Fitting a nanobody to the helical surface of an MCpol domain

A helical surface that mixes greasy side chains with acids and bases sets a binder two tasks at once: covering the nonpolar patches and finding partners, or water, for the charges beside them. The target here, an MCpol domain-containing protein from Cyanophyceae, posed that problem to a nanobody. All structures and binding effects described below were predicted by computation, and none was measured.

Target sequence, possibly one domain of the protein: MPQRLDKELREINEGLYRVKHREEVEFDYKLELIGESLGESMANNLLICVGDGDNIGDVIDLHLLSGNLEEASKFSFQVKAALEDIATLAKSEIKASLIYVAGDDICFIVSADLNISDILTSYSEYFLKKTGKTMSFGVGRTSVEALICLRRAKVSGKGRVITSGGN

Starting nanobody: QVQLQESGGGLVQAGGSLRLSCAGSGRVSTYSTMAWFRQAPGKEREFVSSINTWIGETVYRDSVKGRFTIARDNAANAVYLQMNSLKPEDTAVYYCAAIRPIDRETYWGQGTQVTVSS

Predicted complex (target, then binder):
């Protein structure tokens, strides 16, 4: 069967994944880029994407209230792993500049030339497959715009991408 | 669902050219990678070229670099493989694939025959 072809595809993806996934120095470098990017005009055609897992705390609370510490830990690890996968692939698939991955939150910068709603929908579908929960994203030309859009996504029913341009 | 249809194969003399097309339908735009693979008789399917349809980056198997060019037309949900300076060794069924690397979901076309006579 096509196991060798599947292996070649896997090797391409895993090479990109491994190189990007293990760089703590890369994370510190991105923090420095936040300072430089915020000091530069956003007229450089960039968008800020802020994402947040939906109802993650509710699942943790359910496990804790049921005395299921191991299940709370497993779910928390699944959420963290899914976000790290998304961060790694965003760097290779859309040249994202990662700002942070923390808890159930993610933030990165991308070119405004992308059809970002379709891309973030693809990543949210992965998050759902991995964790059983949806993600919400806000996209804007500034961090404030992105956060406002994320809040709108959360109060509008969650599991969606809101952009400042109405995309 | 994603469906892929290859076309453009045929018989050509060594040194000649062919242009393969792969038309996608359905949710193909959620697949960052479109790729060409080929399978010669008695051999396993092998990678030829790929393109990241979101940002345009390309990858080529070493043996086809400089001879083959992959390009995209996102409005048509299509990719093309321009094959120049063809050699008998390029004879194979060529398959198009749509790949979503984050979860490794892959769809395949049915293939198109390319035959290069010496």
């Amino acid at each position: 069967m096509p196991q060798r072809l599947d292996k070649e595809l896997r090797e391409i993806n895993e090479g990109l994944y491994r190189v990007k996934h293990r760089e703590e120095v890369e994370f510190d470098y991105k923090l420095e880029l936040i300072g430089e990017s915020l000091g530069e005009s956003m007229a450089n055609n960039l968008l800020i994407c802020v994402g947040d897992g939906d109802n993650i705390g509710d699942v943790i609370d359910l496990h804790l209230l049921s005395g299921n510490l191991e299940e709370a830990s497993k779910f928390s690890f699944q959420v963290k792993a899914a976000l790290e996968d998304i961060a790694t692939l965003a760097k290779s698939e859309i040249k994202a500049s990662l700002i942070y991955v923390a808890g159930d939150d993610i933030c990165f910068i991308v070119s405004a030339d992308l059809n970002i709603s379709d891309i973030l929908t693809s990543y949210s579908e992965y998050f759902l497959k991995k964790t059983g929960k949806t993600m919400s994203f806000g996209v804007g030309r500034t961090s404030v715009e992105a956060l406002i859009c994320l809040r709108r996504a959360k109060v509008s029913g969650k599991g969606r991408v809101i952009t400042s341009g109405g995309n | 669902q994603v469906q892929l249809q290859e076309s453009g194969g045929g018989l050509v003399q060594a040194g000649g050219s062919l242009r393969l097309s792969c038309a996608g339908s359905g949710r193909v735009s959620t697949y960052s990678t479109m790729a060409w693979f080929r399978q010669a008789p008695g051999k396993e399917r092998e990678f030829v070229s790929s393109i990241n349809t979101w940002i345009g980056e390309t990858v080529y198997r070493d043996s086809v670099k400089g001879r083959f060019t992959i390009a995209r037309d996102n409005a048509a949900n299509a990719v093309y493989l321009q094959m120049n300076s063809l050699k008998p060794e390029d004879t194979a069924v060529y398959y198009c694939a749509a790949i979503r690397p984050i979860d490794r979901e892959t769809y395949w076309g049915q293939g198109t025959q390319v035959t290069v006579s010496s």

Numbering runs sequentially along each chain, not by an antibody scheme. In the starting model, the binder's framework residues F37, R45 and F47 lay against the target's first helix, while its three variable loops, CDR1 to CDR3, reached mainly toward the helices around target E93 and Y126. Each step applied several substitutions to the best design so far, called the reference, and was judged against it.

1. With T30→I + W54→F + I102→V, computed binding went down. In the reference, W54 of CDR2 lay among target E93, I94, I119, S122 and Y123, I102 of CDR3 rested on target L89 and Y126, and T30 of CDR1 grazed target S122. The variant could not be placed reliably. Shrinking both hydrophobic side chains may have cost packing, but no single substitution could be blamed.

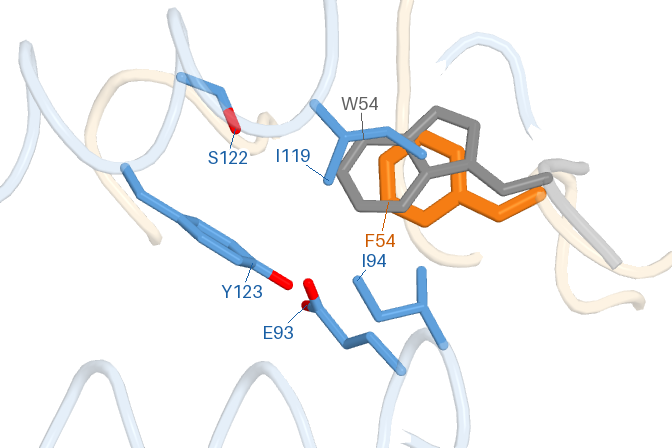
W54→F, with the old side chain in gray, the new one in orange, and target E93, I94, I119, S122 and Y123 in blue. Only one of the repeated predictions is pictured each time, with dashes for its possible hydrogen bonds; the discussion ignores those that don't recur across predictions.

2. T30→N + I102→D made the modelled interface deteriorate sharply. No dependable pose emerged, so only the old contacts offered a clue. Binder I102 had covered target L89 and Y126, and an aspartate there would probably have to shed water without gaining a compensating partner.

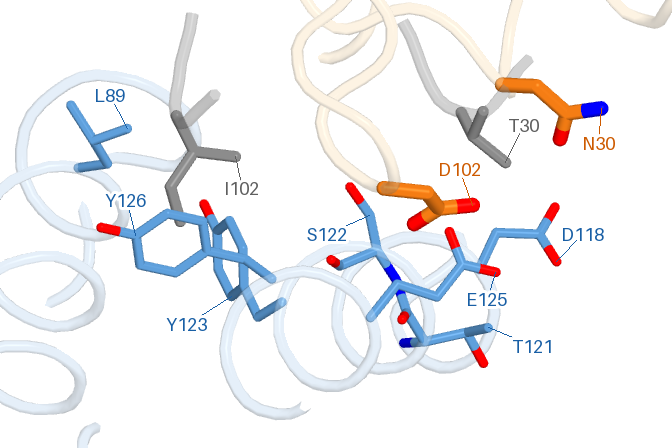
I102→D and T30→N, shown with target L89, D118, S122 and Y126.

3. After T53→V + E57→D + P101→S + E105→L, computed binding fell steeply, leaving the pose uncertain. Binder E57 had formed a salt bridge with target K95, which aspartate, one methylene shorter, might struggle to reach. Binder P101 had only brushed target N13 and E93, while T53 and E105 had no stable contacts, so any effect of theirs may have come through loop shape.

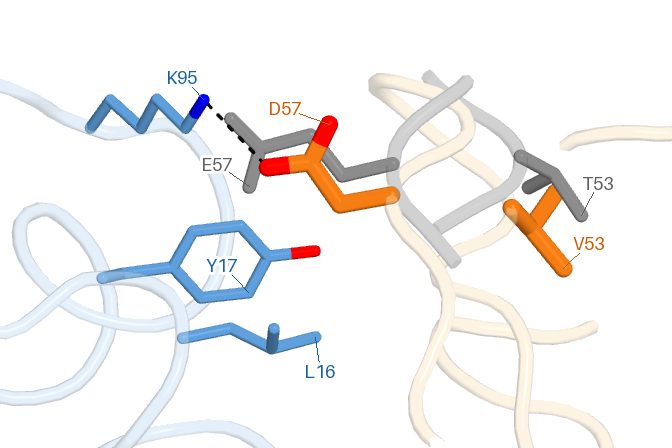
E57→D and T53→V, shown with target L16, Y17 and K95.

4. R27→Y + S32→T + I55→L + R100→T sent computed binding far down. Both binder arginines had formed salt bridges with target E125, S32 had hydrogen-bonded to target E93, and I55 had lain along target E93, I94 and K95. The new contacts could not be trusted, but removing both positive partners of target E125 was a plausible cause.

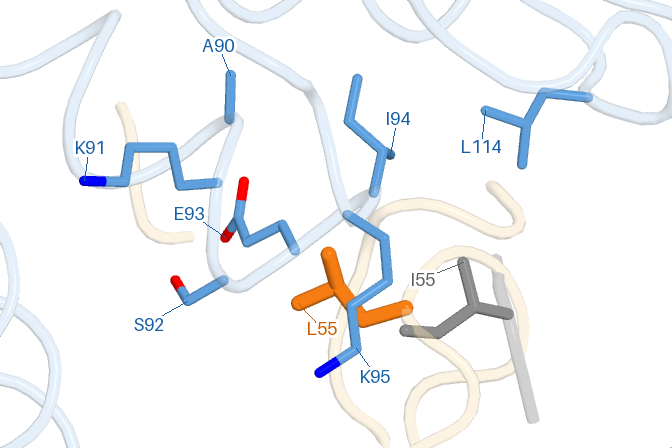
I55→L beside target E93, I94, K95 and L114.

5. Under S32→N + E57→D + P101→I + R104→G, the modelled interface deteriorated. Glycine removed a binder charge that had sat unfavorably near target R10. However, the same step altered the binder's partners for target E93 and K95 and may have loosened CDR3 by losing a proline and adding a glycine. With no credible pose, these effects could not be separated.

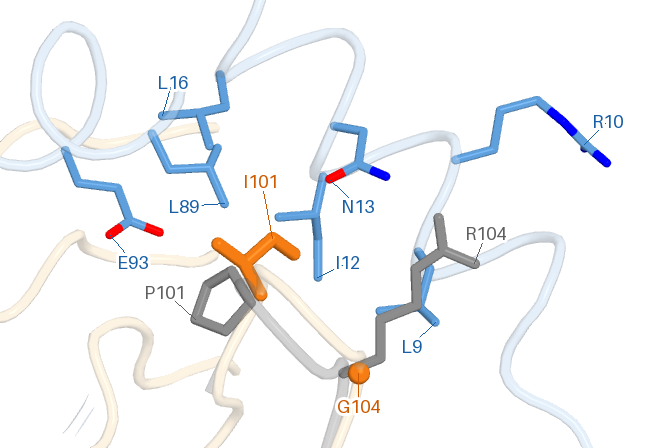
P101→I and R104→G, shown with target R10, N13, L89 and E93.

6. With W54→L + T106→N, computed binding went up, and this variant replaced the starting design as the reference. Leucine kept only target I119 from the tryptophan's broad footprint, and N106 lost the threonine's faint touch on target L9. Elsewhere, binder T30 settled against target D118, while binder R100 gained contact with target S122 and no longer sat near the like charge of target K129. A smaller residue at 54 may have let its neighbors seat better, although neither substitution was tested alone.

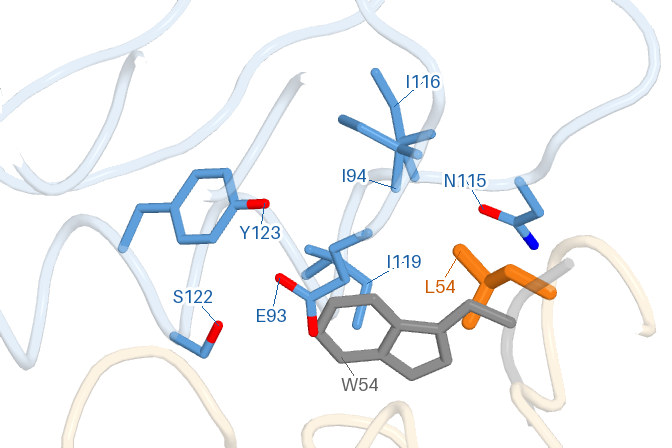
W54→L among target E93, I94, I119, S122 and Y123.

7. S32→E + L54→Y + P101→M caused a large drop in computed binding, with no reliable placement. Binder S32 had hydrogen-bonded to target E93, so glutamate would probably have set one acid against another. Tyrosine also returned bulk to the spot beside target I119, and methionine replaced a rigid proline that had leaned on target L89.

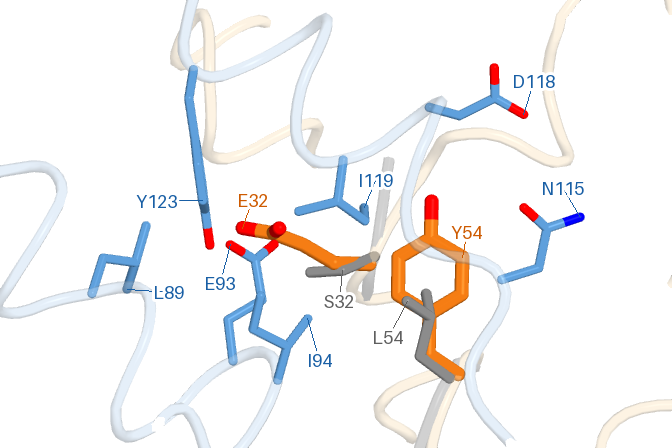
L54→Y and S32→E, shown with target E93, I94, I119 and Y123.

8. Following S32→G + L54→V + I102→V, the modelled interface deteriorated badly. All three side chains became smaller, and the model gave no firm pose. Glycine lacked the hydroxyl available to target E93, and the valines may have fallen short of target I119 and of the patch around target I86, L89, Y123 and Y126 that binder I102 had occupied.

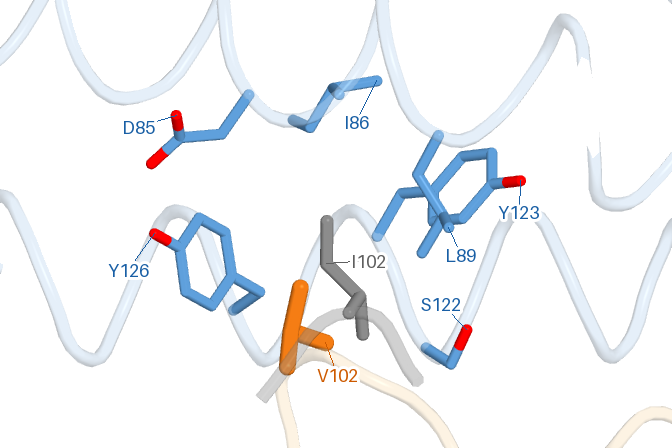
I102→V among target I86, L89, Y123 and Y126.

9. M34→R + I55→V + E105→L sent computed binding far up, and all three were carried forward. Binder V55 stayed against target K95 and L114 but no longer met target I94. Binder P101 gained contact with target E93, and I102 lost its contact with target D85. Positions 34 and 105 had no steady target partner before or after, so the contacts did not explain a gain this large.

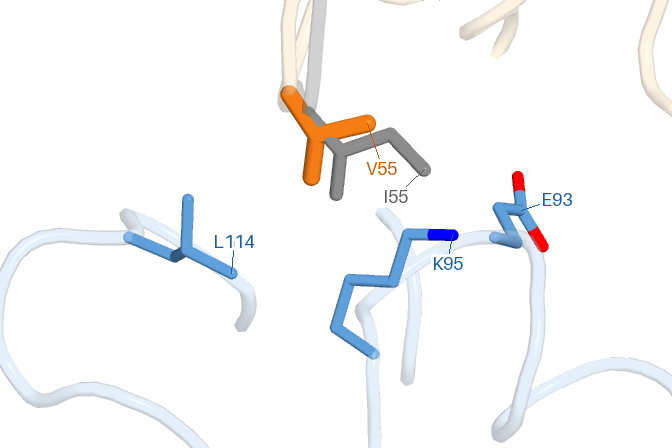
I55→V beside target E93, K95 and L114.

10. Y31→F + P101→I + R104→D left computed binding essentially unchanged, and the reference stood. Losing binder R104 removed both a repulsion with target R10 and a salt bridge with target E14, and the aspartate found no lasting partner. Binder I101 kept target L89 but lost the proline's contacts with target Y17 and E93, while F31 only skimmed target I119. Gains and losses may have cancelled.

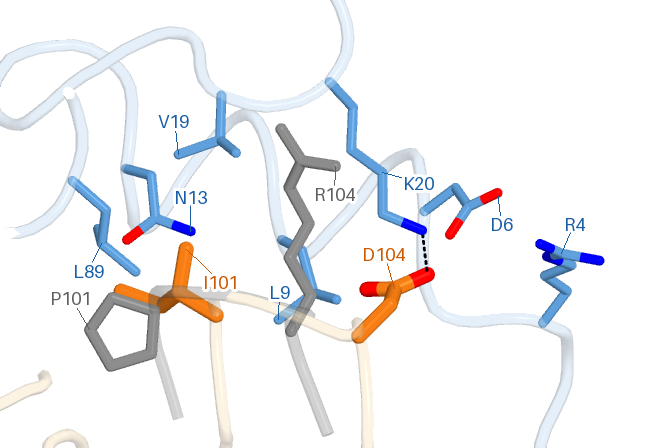
P101→I and R104→D, shown with target D6, L9, N13 and L89.

11. With R100→K + P101→N, computed binding went down markedly, and the pose became unreliable. Binder R100 had rested on target S122 and paired with target E125. Lysine preserves the charge but not arginine's reach or flat hydrogen-bonding group. Polar asparagine may also have been a poor match for target Y17 and L89, which the proline had touched.

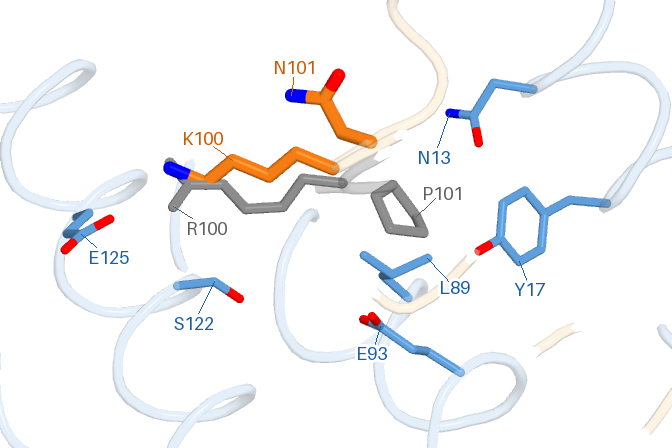
P101→N and R100→K, shown with target Y17, L89, S122 and E125.

12. After T33→I + T53→V + P101→I + R104→D, the modelled interface improved, making this the new reference. Binder I33 and I101 both met target Y17, with I101 also covering target L89. Binder D104 formed a salt bridge with target R10, turning a repulsion into an attraction, and V53 made no steady contact. The same substitutions at 101 and 104 had brought no net gain in step 10, which suggested that their company mattered: I33 and V53 here, F31 there.

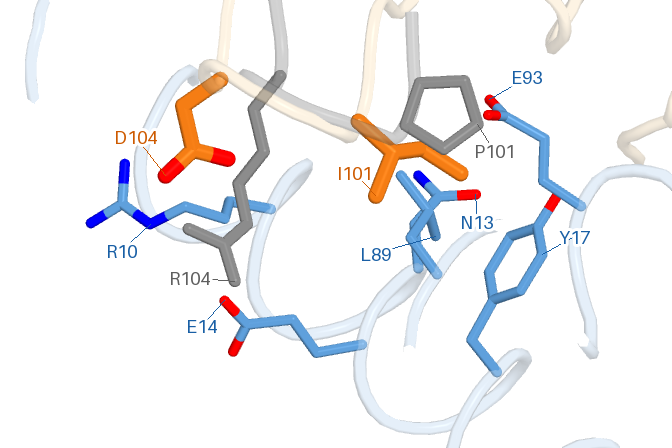
P101→I and R104→D, shown with target R10, E14, Y17 and L89.

13. S50→Y + N52→Y + I102→L + D103→F lowered computed binding greatly. The tyrosines added packing, on target I12 and L16 among others, but binder position 52 lost its hydrogen bond to the backbone of target E93, and position 103 its salt bridge with target K129. The pose shifted, taking binder L102 away from target Y123 and Y126, and binder S29 and T30 away from target D118. Extra aromatic surface apparently could not replace these specific interactions.

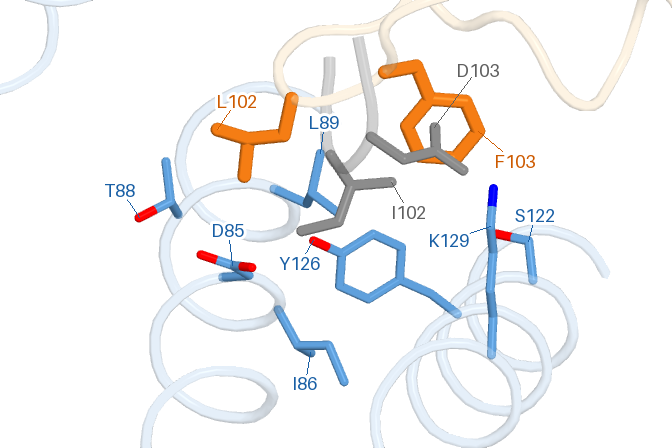
I102→L and D103→F, shown with target D85, L89, Y126 and K129.

14. With L54→W + I101→P + D104→E + N106→T, the modelled interface deteriorated severely. Three of these restored starting residues. Binder W54 regained target E93 and I94, but its neighbor V55 lost target L114, while P101 missed target Y17 and T106 only grazed target L9. Binder E104 kept the negative charge without keeping the salt bridge to target R10. As in step 6, the broader footprint at position 54 belonged to the less favored design.

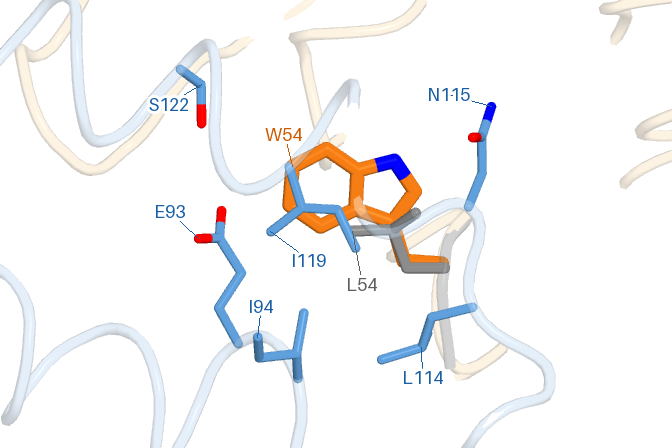
L54→W beside target E93, I94, L114 and I119.

15. S29→K + L105→N drove computed binding far down. Binder S29 had hydrogen-bonded to target D118, and L105 had lightly touched target K129. Although lysine complements an aspartate in charge, it may have been too long for a place that suited serine. No trustworthy pose was available to check this or to exclude an effect of N105.

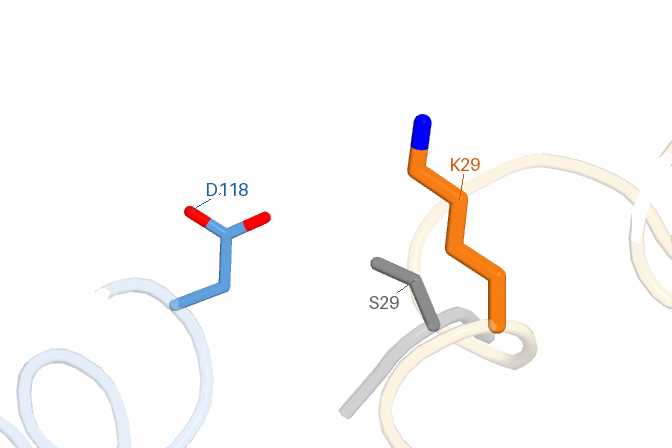
S29→K beside target D118.

16. On making S32→I + I101→L + I102→W + D104→E, computed binding dropped heavily. Binder I32 could not keep the serine's hydrogen bond to target E93, L101 left target Y17 and L89, and E104 lost target R10. Binder W102 hydrogen-bonded to target S122 but gave up target I86 and Y123. The pose also moved, parting binder L54 from target I119, perhaps because the indole did not fit the space that isoleucine had filled.

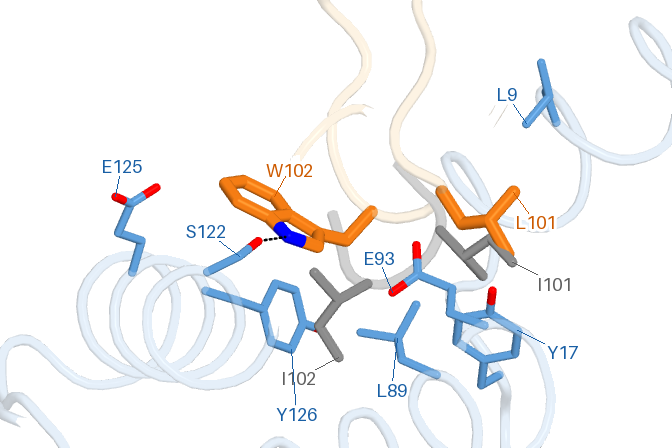
I102→W and I101→L, shown with target Y17, L89, E93, S122 and Y126.

17. S29→G + T30→Y + S50→R + D104→E produced a major deterioration of the modelled interface. Binder Y30 spread over target D118, T121 and S122, and R50 reached target I12 and L16. Against that, G29 lost the hydrogen bond to target D118, E104 met target N13 instead of R10, and binder D103 lost its salt bridge with target K129. The lost polar pairs seemed to outweigh the added packing.

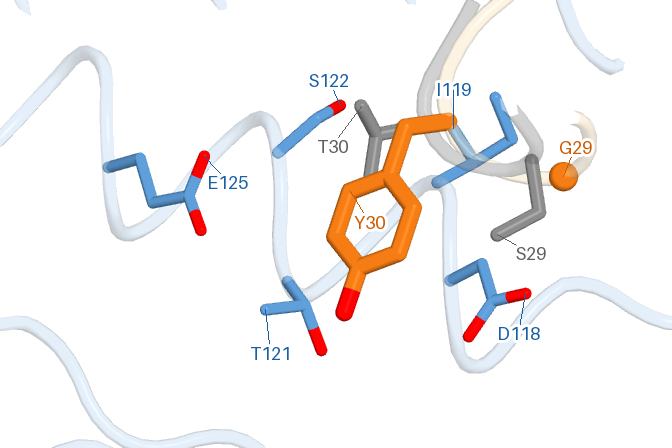
T30→Y and S29→G, shown with target D118, I119, T121 and S122.

18. With T30→H + N52→H + D104→Q, computed binding went down by a wide margin. Binder H30 gained hydrogen bonding to target D118, but H52 no longer bonded to the backbone of target E93, and neutral Q104 touched target L5 instead of pairing with R10. A local gain in CDR1 apparently did not offset the losses in the other loops.

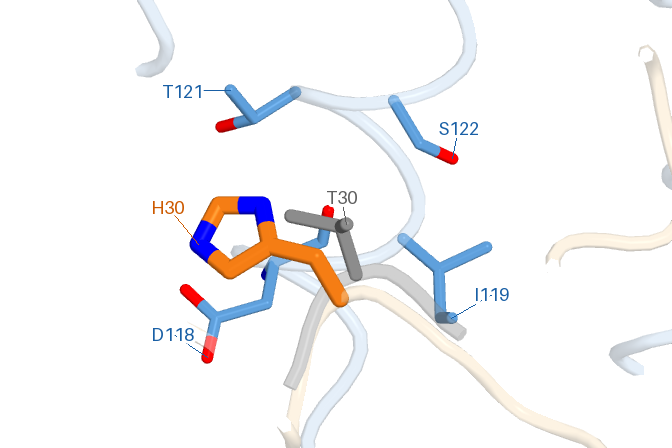
T30→H beside target D118, I119, T121 and S122.

The best design overall was the reference set in step 12, whose predicted binding was far above that of the start. It carried T33→I + M34→R + T53→V + W54→L + I55→V + P101→I + R104→D + E105→L + T106→N.

Final nanobody: QVQLQESGGGLVQAGGSLRLSCAGSGRVSTYSIRAWFRQAPGKEREFVSSINVLVGETVYRDSVKGRFTIARDNAANAVYLQMNSLKPEDTAVYYCAAIRIIDDLNYWGQGTQVTVSS

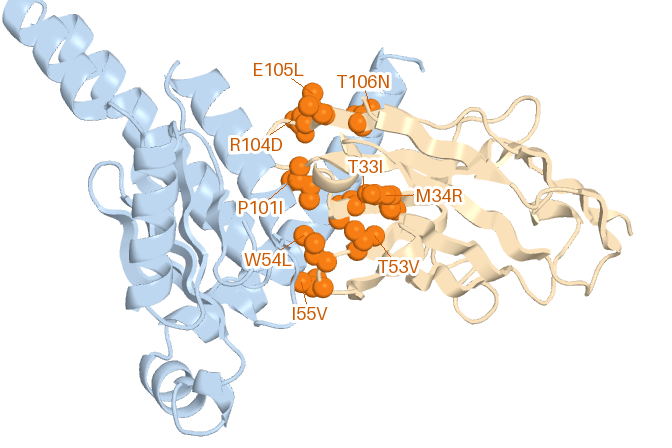
The whole final complex, with the target in pale blue, the binder in pale orange and the side chains that differ from the start as orange spheres.

For this target, the predictions favored medium-sized aliphatic side chains on the nonpolar patches. Binder I102 sat among target I86, L89, Y123 and Y126, and every variant that replaced it fared worse. Binder I33 and I101 shared target Y17, L54 met target I119, and V55 lay by target I94, K95 and L114. The binder's framework aromatics F37, F47 and W108, which were never varied, covered target L5, L9 and I12.

Around that packing, the favored design held short polar residues: binder S29 for target D118, and binder S32 and N52 for target E93. It also matched charges, with binder R27 and R100 facing target E125, and binder E57, D103 and D104 facing target K95, K129 and R10 respectively. Length appeared to matter alongside charge, since glutamate at 104 never reproduced that salt bridge. Binder R34, V53 and L105 arrived with predicted gains but had no clear contact role.

Because substitutions always came in groups, preferences at single positions remained inferences. Taken together, the predictions argued against bulky aromatics at binder positions 54 and 102, against replacing the small hydrogen-bonding residues, and against trading a well-placed polar pair for more contact surface.